A binder for this site on the pyrimidine/purine nucleoside phosphorylase of Acidithiobacillus faces a mixed surface. Its strands and loops place nonpolar and aromatic side chains beside charged ones, so the binder must cover greasy patches without depriving polar groups of partners.

The target sequence is: MAPDQQVPATALGKSSRISLDGRRSERSVILADGSMHSLTLLHPGVYTLSSEVAETIRVLSGMAYYHAEGANDVQELHAGDSMVIPANQSYRLEVMEPLDYLLSS

The starting binder, a 119-residue nanobody, is: EVQLVESGGGLVQAGGSLRLSCAASGFTDGIYRDGWYRQAPGKQRVVVASITMLGVTKYANSVKGRFTISRDNAKNTVYLQMNSLKPEDTAVYYCARTSYYPDGKVTSWGQGTQVTVSS

In silico complex, binder last:
Amino acid sequence: MAPDQQVPATALGKSSRISLDGRRSERSVILADGSMHSLTLLHPGVYTLSSEVAETIRVLSGMAYYHAEGANDVQELHAGDSMVIPANQSYRLEVMEPLDYLLSS
Amino acid sequence: EVQLVESGGGLVQAGGSLRLSCAASGFTDGIYRDGWYRQAPGKQRVVVASITMLGVTKYANSVKGRFTISRDNAKNTVYLQMNSLKPEDTAVYYCARTSYYPDGKVTSWGQGTQVTVSS
């Protein structure tokens, strides 16, 4: 496996959490720099989401469109892209390819 | 399981406009996008424009600024507004739905509608 296809990690949680009727799985990971993230897989589909805290999404694989409530433009997310989702921002995630991403807050 | 029916093709002078319609009936499970493709005589079928369920559009470079894809969800219909038509736009235009990834394969095609642009 080529190095640009890997993220160095030192630990991962032994269990995952399944939500959204089986379409989302989440697992804790600690990356080599010591930071803690949720490693998430989200199946293709359309999801309405929000969080009480700001979150950073770092896409590892797949593709989605980010549709913020109240915004006129759409952000396209591909592998390698990162963005901050503001606290209490309602948005829709239009997942076109299975989306693997890291989530931190 | 989805049926697509195109209409609105015809003969038009260069510089003119046409509006194509694609009526969808039936059911598609999950995520999809709809698109217009065209096939000129002796050429491969190529994508012209696409639109996602939530309205994100993309266009081939050759039609950007001239063609507009849109969707009316109440009518389950996708449109292609073609302005500033050129003879090289002459082709059979097909409506298509792509219902899954990773290959982006079209799962449903319409029958096609002829567009002829005379100089």

Numbering is sequential along each chain and follows no antibody scheme. Residues belong to the binder unless marked as the target's, and each candidate is compared with the parent, the best design so far. Every structure, gain, loss and tie described here is estimated by computation, not measured.

Is Thr52Trp expected to increase affinity for the target? No; a large decrease is expected. In the parent, Thr52 of CDR2 rests against target Tyr65 and hydrogen-bonds to target Glu94. With tryptophan, the binder cannot be placed reliably, probably because the bulky ring neither fits the space nor replaces the hydroxyl.

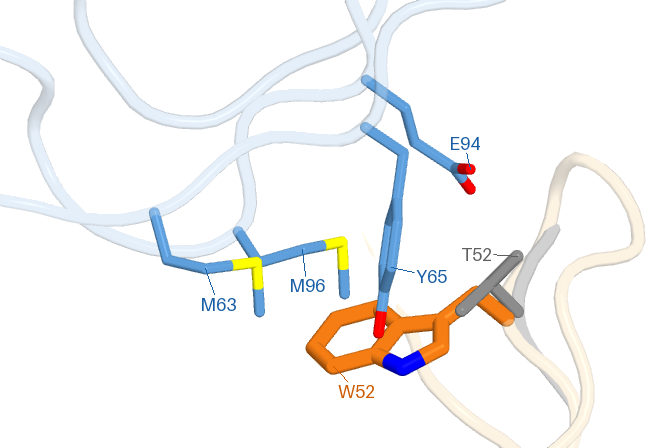
Thr52Trp is laid onto the parent's pose near target Tyr65 and Glu94, with the old side chain gray, the new one orange and target residues blue. Throughout, dashed lines are the polar contacts of just the one model drawn; only those that persist from model to model count as bonds in the text.

Would Arg33Asn + Val56Tyr be a stronger or a weaker candidate? Much weaker, the prediction suggests. Arg33 in CDR1 only grazes target Met96, while Val56 in CDR2 lies against target Tyr65 and Val74. The candidate has no dependable pose. Crowding by tyrosine is plausible, but the two effects cannot be separated.

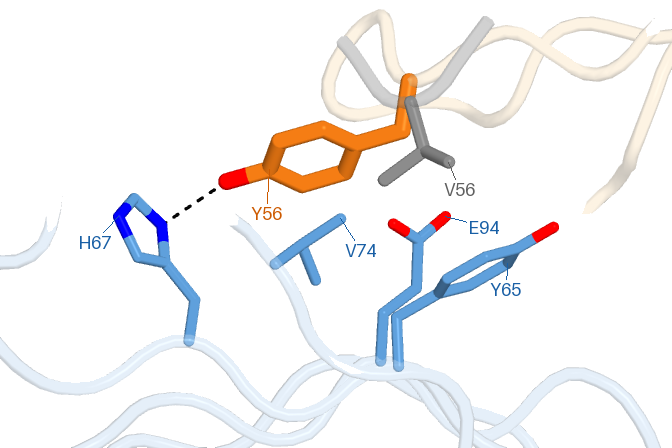
Val56Tyr is shown with target Tyr65, His67, Val74 and Glu94.

What does Arg33Ala do to binding? It enhances predicted binding and is carried forward. Alanine gives up arginine's marginal contact with target Met96. Elsewhere, Lys58 gains a hydrogen bond to target Tyr65, and Tyr100 meets target Met63. Removing a long, charged side chain may let neighboring loops settle closer.

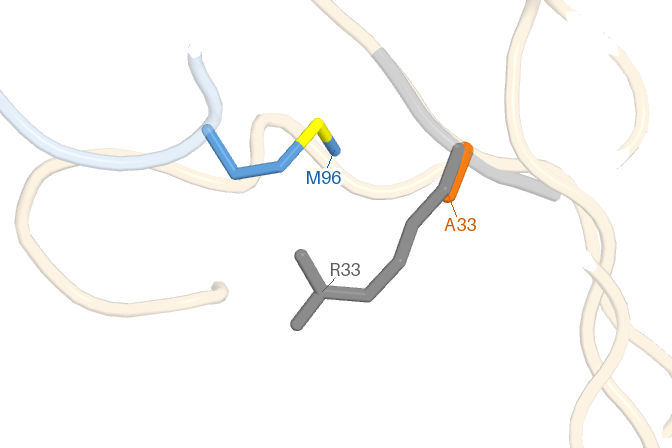
Arg33Ala is shown with target Met96.

True or false: would Ile31Leu + Met53Asp outperform the parent? False; it is predicted to fall far short. Ile31 in CDR1 covers target Gly45 and Met96, and the backbone of Met53 in CDR2 hydrogen-bonds to target Glu94. No convincing complex emerges after mutation. Aspartate may repel that glutamate, though leucine's different branching could also contribute.

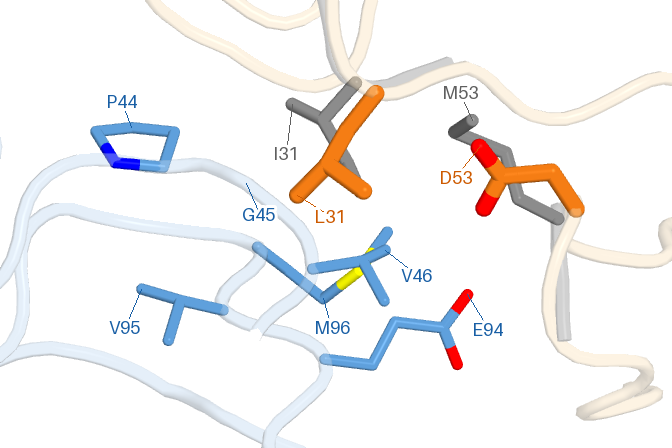
Ile31Leu + Met53Asp is laid onto the parent's pose near target Gly45, Glu94 and Met96.

Which direction does binding move with Val56Met? Sharply downward, as modelled. Methionine keeps valine's contacts with target Tyr65 and Val74 and also reaches target His67, but Lys58 loses its hydrogen bond to target Tyr65. The longer side chain may disturb its neighbors more than its extra contact is worth.

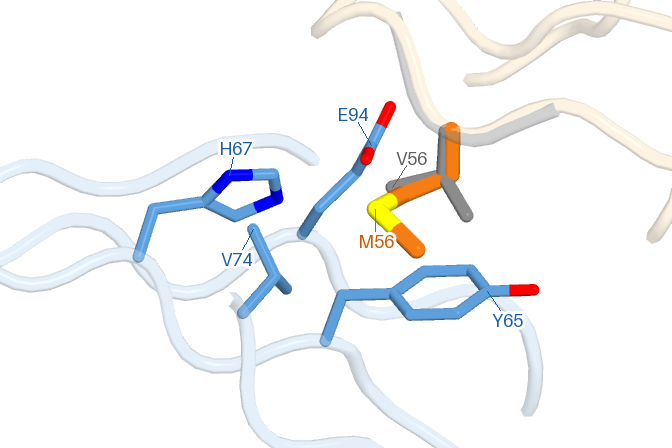
Val56Met is shown with target Tyr65, His67 and Val74.

Does Thr52Met bring about stronger binding than the parent's? No, predicted binding weakens greatly. In this parent, Thr52 hydrogen-bonds to target Glu94 and touches target Met96. Methionine leaves the pose uncertain; like tryptophan, it adds bulk and removes the hydroxyl, and either may matter.

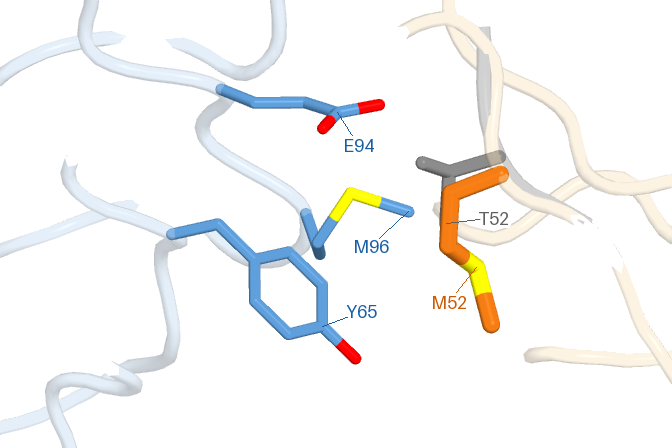
Thr52Met is shown with target Tyr65, Glu94 and Met96.

Is Asp29Phe + Ile31Val expected to increase affinity? Yes, an increase is expected, and both CDR1 mutations are kept. Position 29 makes no lasting contact before or after, while Val31 retains target Gly45 and Met96 and adds target Pro44. Thr52 returns to target Tyr65, and Lys105 forms a salt bridge with target Glu97. Meanwhile Tyr100 leaves target Met63, and Tyr101 loosens from target Pro44 and Pro98. This comparison alone cannot credit either mutation.

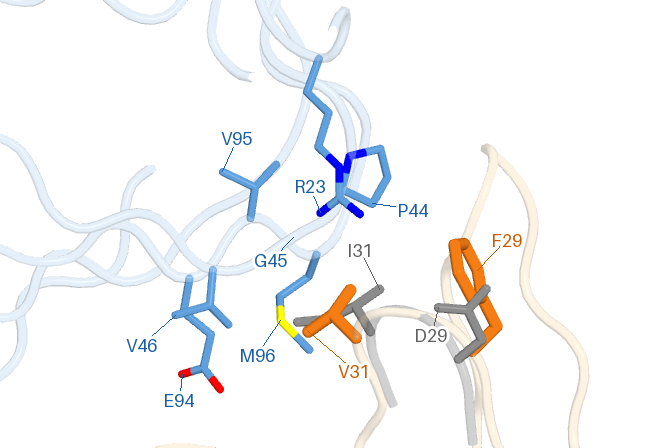
Asp29Phe + Ile31Val is shown with target Pro44, Gly45, Val46 and Met96.

Would Tyr101Leu be a stronger or a weaker candidate? Stronger, by prediction, so it becomes the parent. Either side chain at this CDR3 position only brushes target Pro44, but neighboring Pro102 now settles against that residue. The benefit may therefore come indirectly, through the way the loop sits.

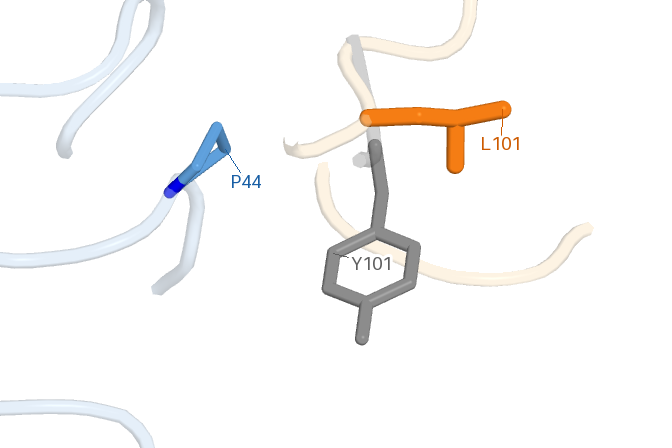
Tyr101Leu is shown with target Pro44.

What does Pro102Asn do to binding? It severely impairs modelled binding. Pro102 in CDR3 leans on target Pro44, whereas asparagine finds no stable partner. A polar, more flexible residue may suit this part of the loop less well than a compact nonpolar one.

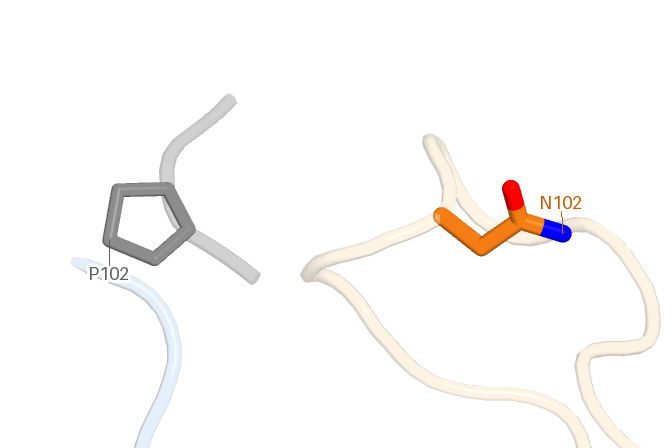
Pro102Asn is shown with the parent laid onto the candidate's pose and no target residue close enough to draw.

True or false: would Thr52Lys outperform the parent? False; it is predicted to do far worse. Threonine's contacts with target Tyr65 and Glu94 give way to an unresolved pose. Lysine could in principle pair with glutamate, but three chemically different, larger replacements now point to limited room here.

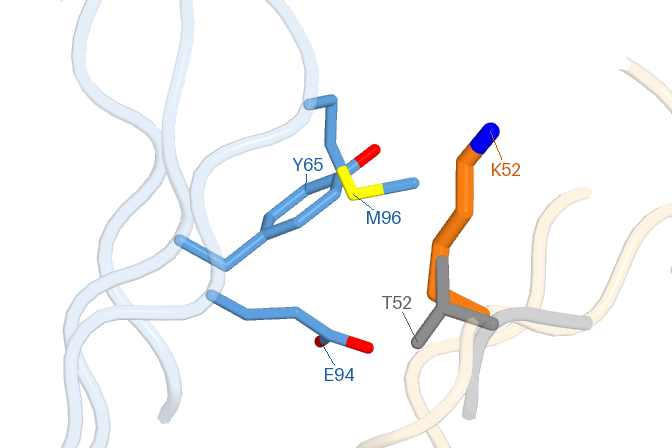
Thr52Lys is laid onto the parent's pose near target Tyr65, Glu94 and Met96.

Which direction does binding move with Phe29Asp? Steeply downward, according to the computation. This reversal isolates position 29 and shows that phenylalanine is preferred in this parent. Neither residue holds a contact with the target, so the contacts do not explain the result; an effect on CDR1 shape is one possibility.

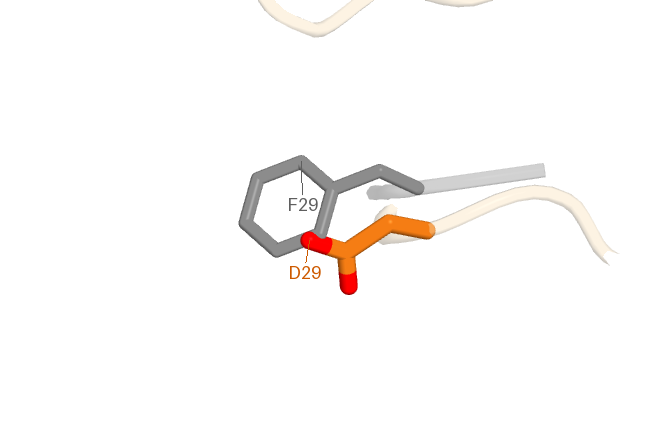
Phe29Asp is shown with no target residue close enough to draw.

Does Leu54Lys + Tyr100Asp bring about stronger binding? No, computed binding weakens greatly. Leu54 in CDR2 nestles among target Val46, His67, Arg92 and Glu94, with a backbone hydrogen bond to the last, and Tyr100 in CDR3 covers target Met96. The candidate yields no trustworthy arrangement. Burying a charge at either position could be costly, but neither is tested alone.

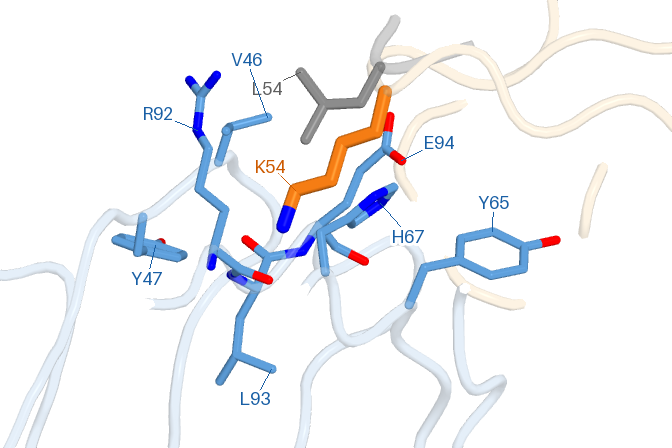
Leu54Lys is laid onto the parent's pose near target Val46, His67, Arg92 and Glu94.

Is Met53Leu expected to increase affinity? No; a decrease is expected. The backbone hydrogen bond to target Glu94 survives, and Thr52 even gains contact with target Met96. These contacts leave the loss unexplained, although branched leucine may fit CDR2 less comfortably than flexible methionine.

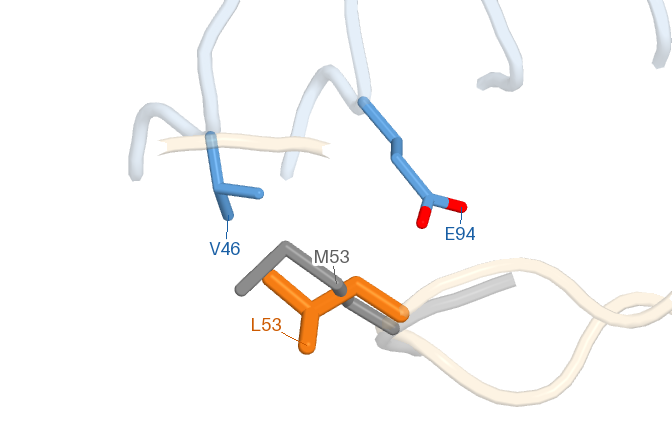
Met53Leu is shown with target Val46 and Glu94.

Would Tyr100Phe + Leu101Gly be a stronger or a weaker candidate? Neither; it is predicted to be about equivalent, and the parent stays. Phenylalanine still covers target Met96, suggesting that this contact needs no hydroxyl. Glycine, like leucine, only skims target Pro44. Pro102 loses its hold on that proline with no net cost, so that contact alone probably does not explain the Pro102Asn result.

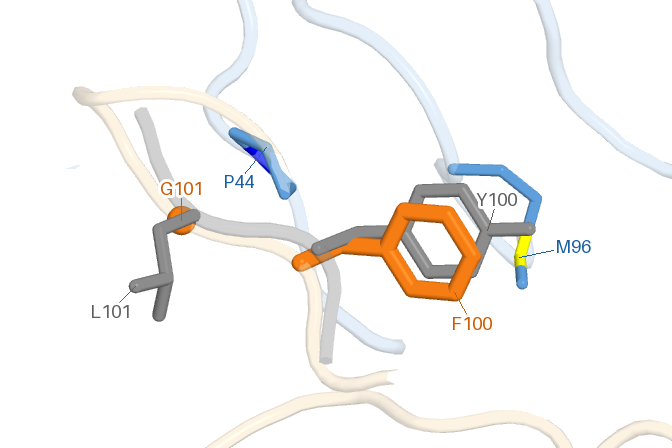
Tyr100Phe + Leu101Gly is shown with target Pro44 and Met96.

What does Ser99Val + Pro102Val do to binding? It enhances predicted binding, and both CDR3 mutations are carried forward. Position 99 has no persistent contact in either form, while position 102 shifts from target Pro44 to target His43. Valine's compact, branched side chain may help through packing or loop shape, but the credit belongs to the pair.

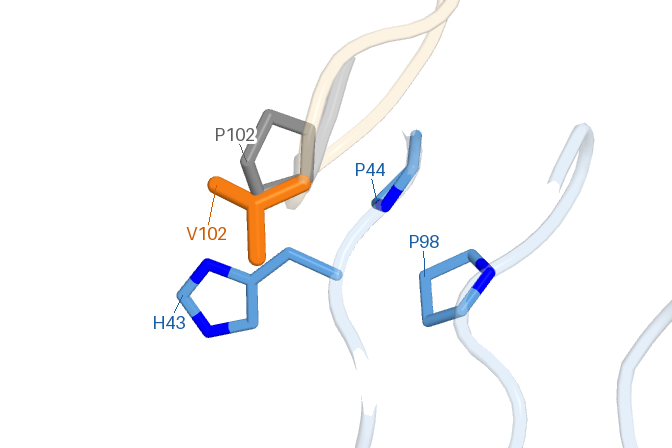
Pro102Val is shown with target His43, Pro44 and Pro98.

True or false: would Tyr32Phe outperform the parent? False; the two roughly tie in the prediction, and tyrosine stays. Both rings at this CDR1 position make only glancing contact with target Met96, so the hydroxyl appears to contribute little.

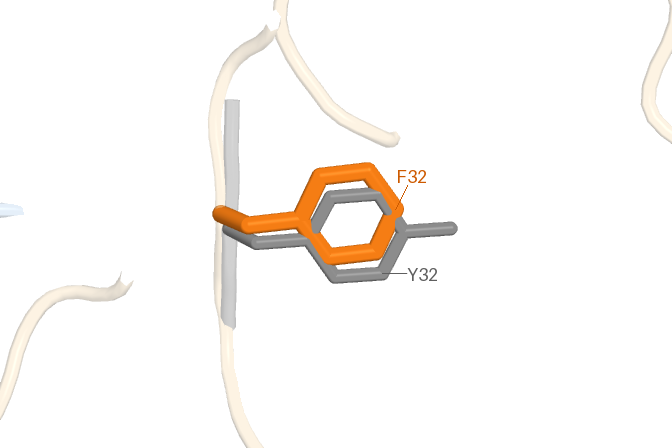
Tyr32Phe is shown with no target residue close enough to draw.

Which direction does binding move with Leu101Tyr? Hardly anywhere; modelled binding stays about flat, and leucine remains. Leucine grazes target Pro44, and tyrosine grazes target Pro44 and Pro98. Leucine's earlier advantage may have depended on its surroundings, which then included Ser99 and Pro102.

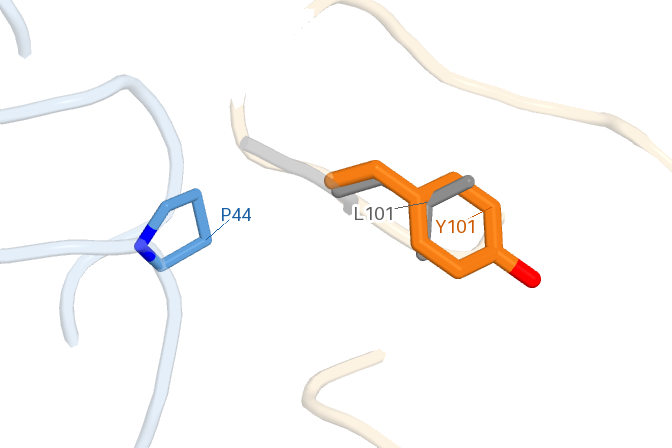
Leu101Tyr is shown with target Pro44.

The best design overall carries Asp29Phe + Ile31Val + Arg33Ala + Ser99Val + Tyr101Leu + Pro102Val. It ranks far above the start in predicted binding, and its interface is modelled with confidence.

Its sequence is: EVQLVESGGGLVQAGGSLRLSCAASGFTFGVYADGWYRQAPGKQRVVVASITMLGVTKYANSVKGRFTISRDNAKNTVYLQMNSLKPEDTAVYYCARTVYLVDGKVTSWGQGTQVTVSS

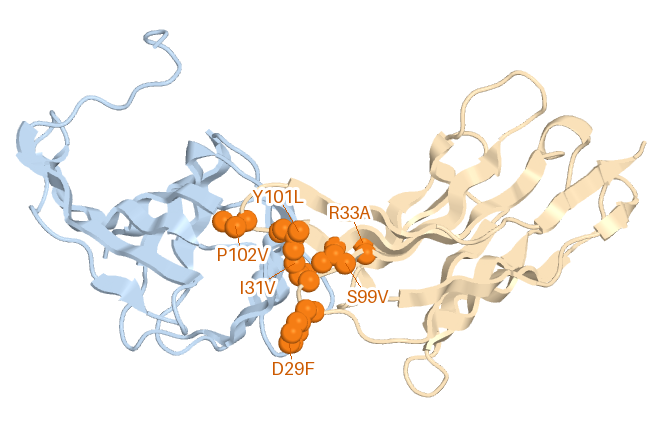
The whole final complex is shown with the target pale blue, the binder pale orange and side chains that differ from the start as orange spheres.

The predictions favor an interface centered on CDR2. Target Glu94 takes hydrogen bonds from small, polar Thr52 and from the backbone of Met53 and Leu54, with methionine preferred to leucine at 53. Nonpolar Leu54 sits among target Val46, His67 and Arg92, and compact Val56 covers target Tyr65 and Val74. Positively charged Lys58 pairs with target Glu76 and hydrogen-bonds to target Tyr65.

Around this core, they favor modest nonpolar side chains and an aromatic ring: Val31 against target Pro44, Gly45, Val46 and Met96, Val102 against target His43, and tyrosine or phenylalanine at 100 against target Met96. Phe29 and Ala33 are preferred despite lacking steady contacts, while positions 32 and 101 allow some variation. The predictions argue against longer or bulkier side chains at 52 and 56, aspartate at 29 and asparagine at 102. On the less certain evidence of paired mutations, they also discourage new charges at 53, 54 and 100.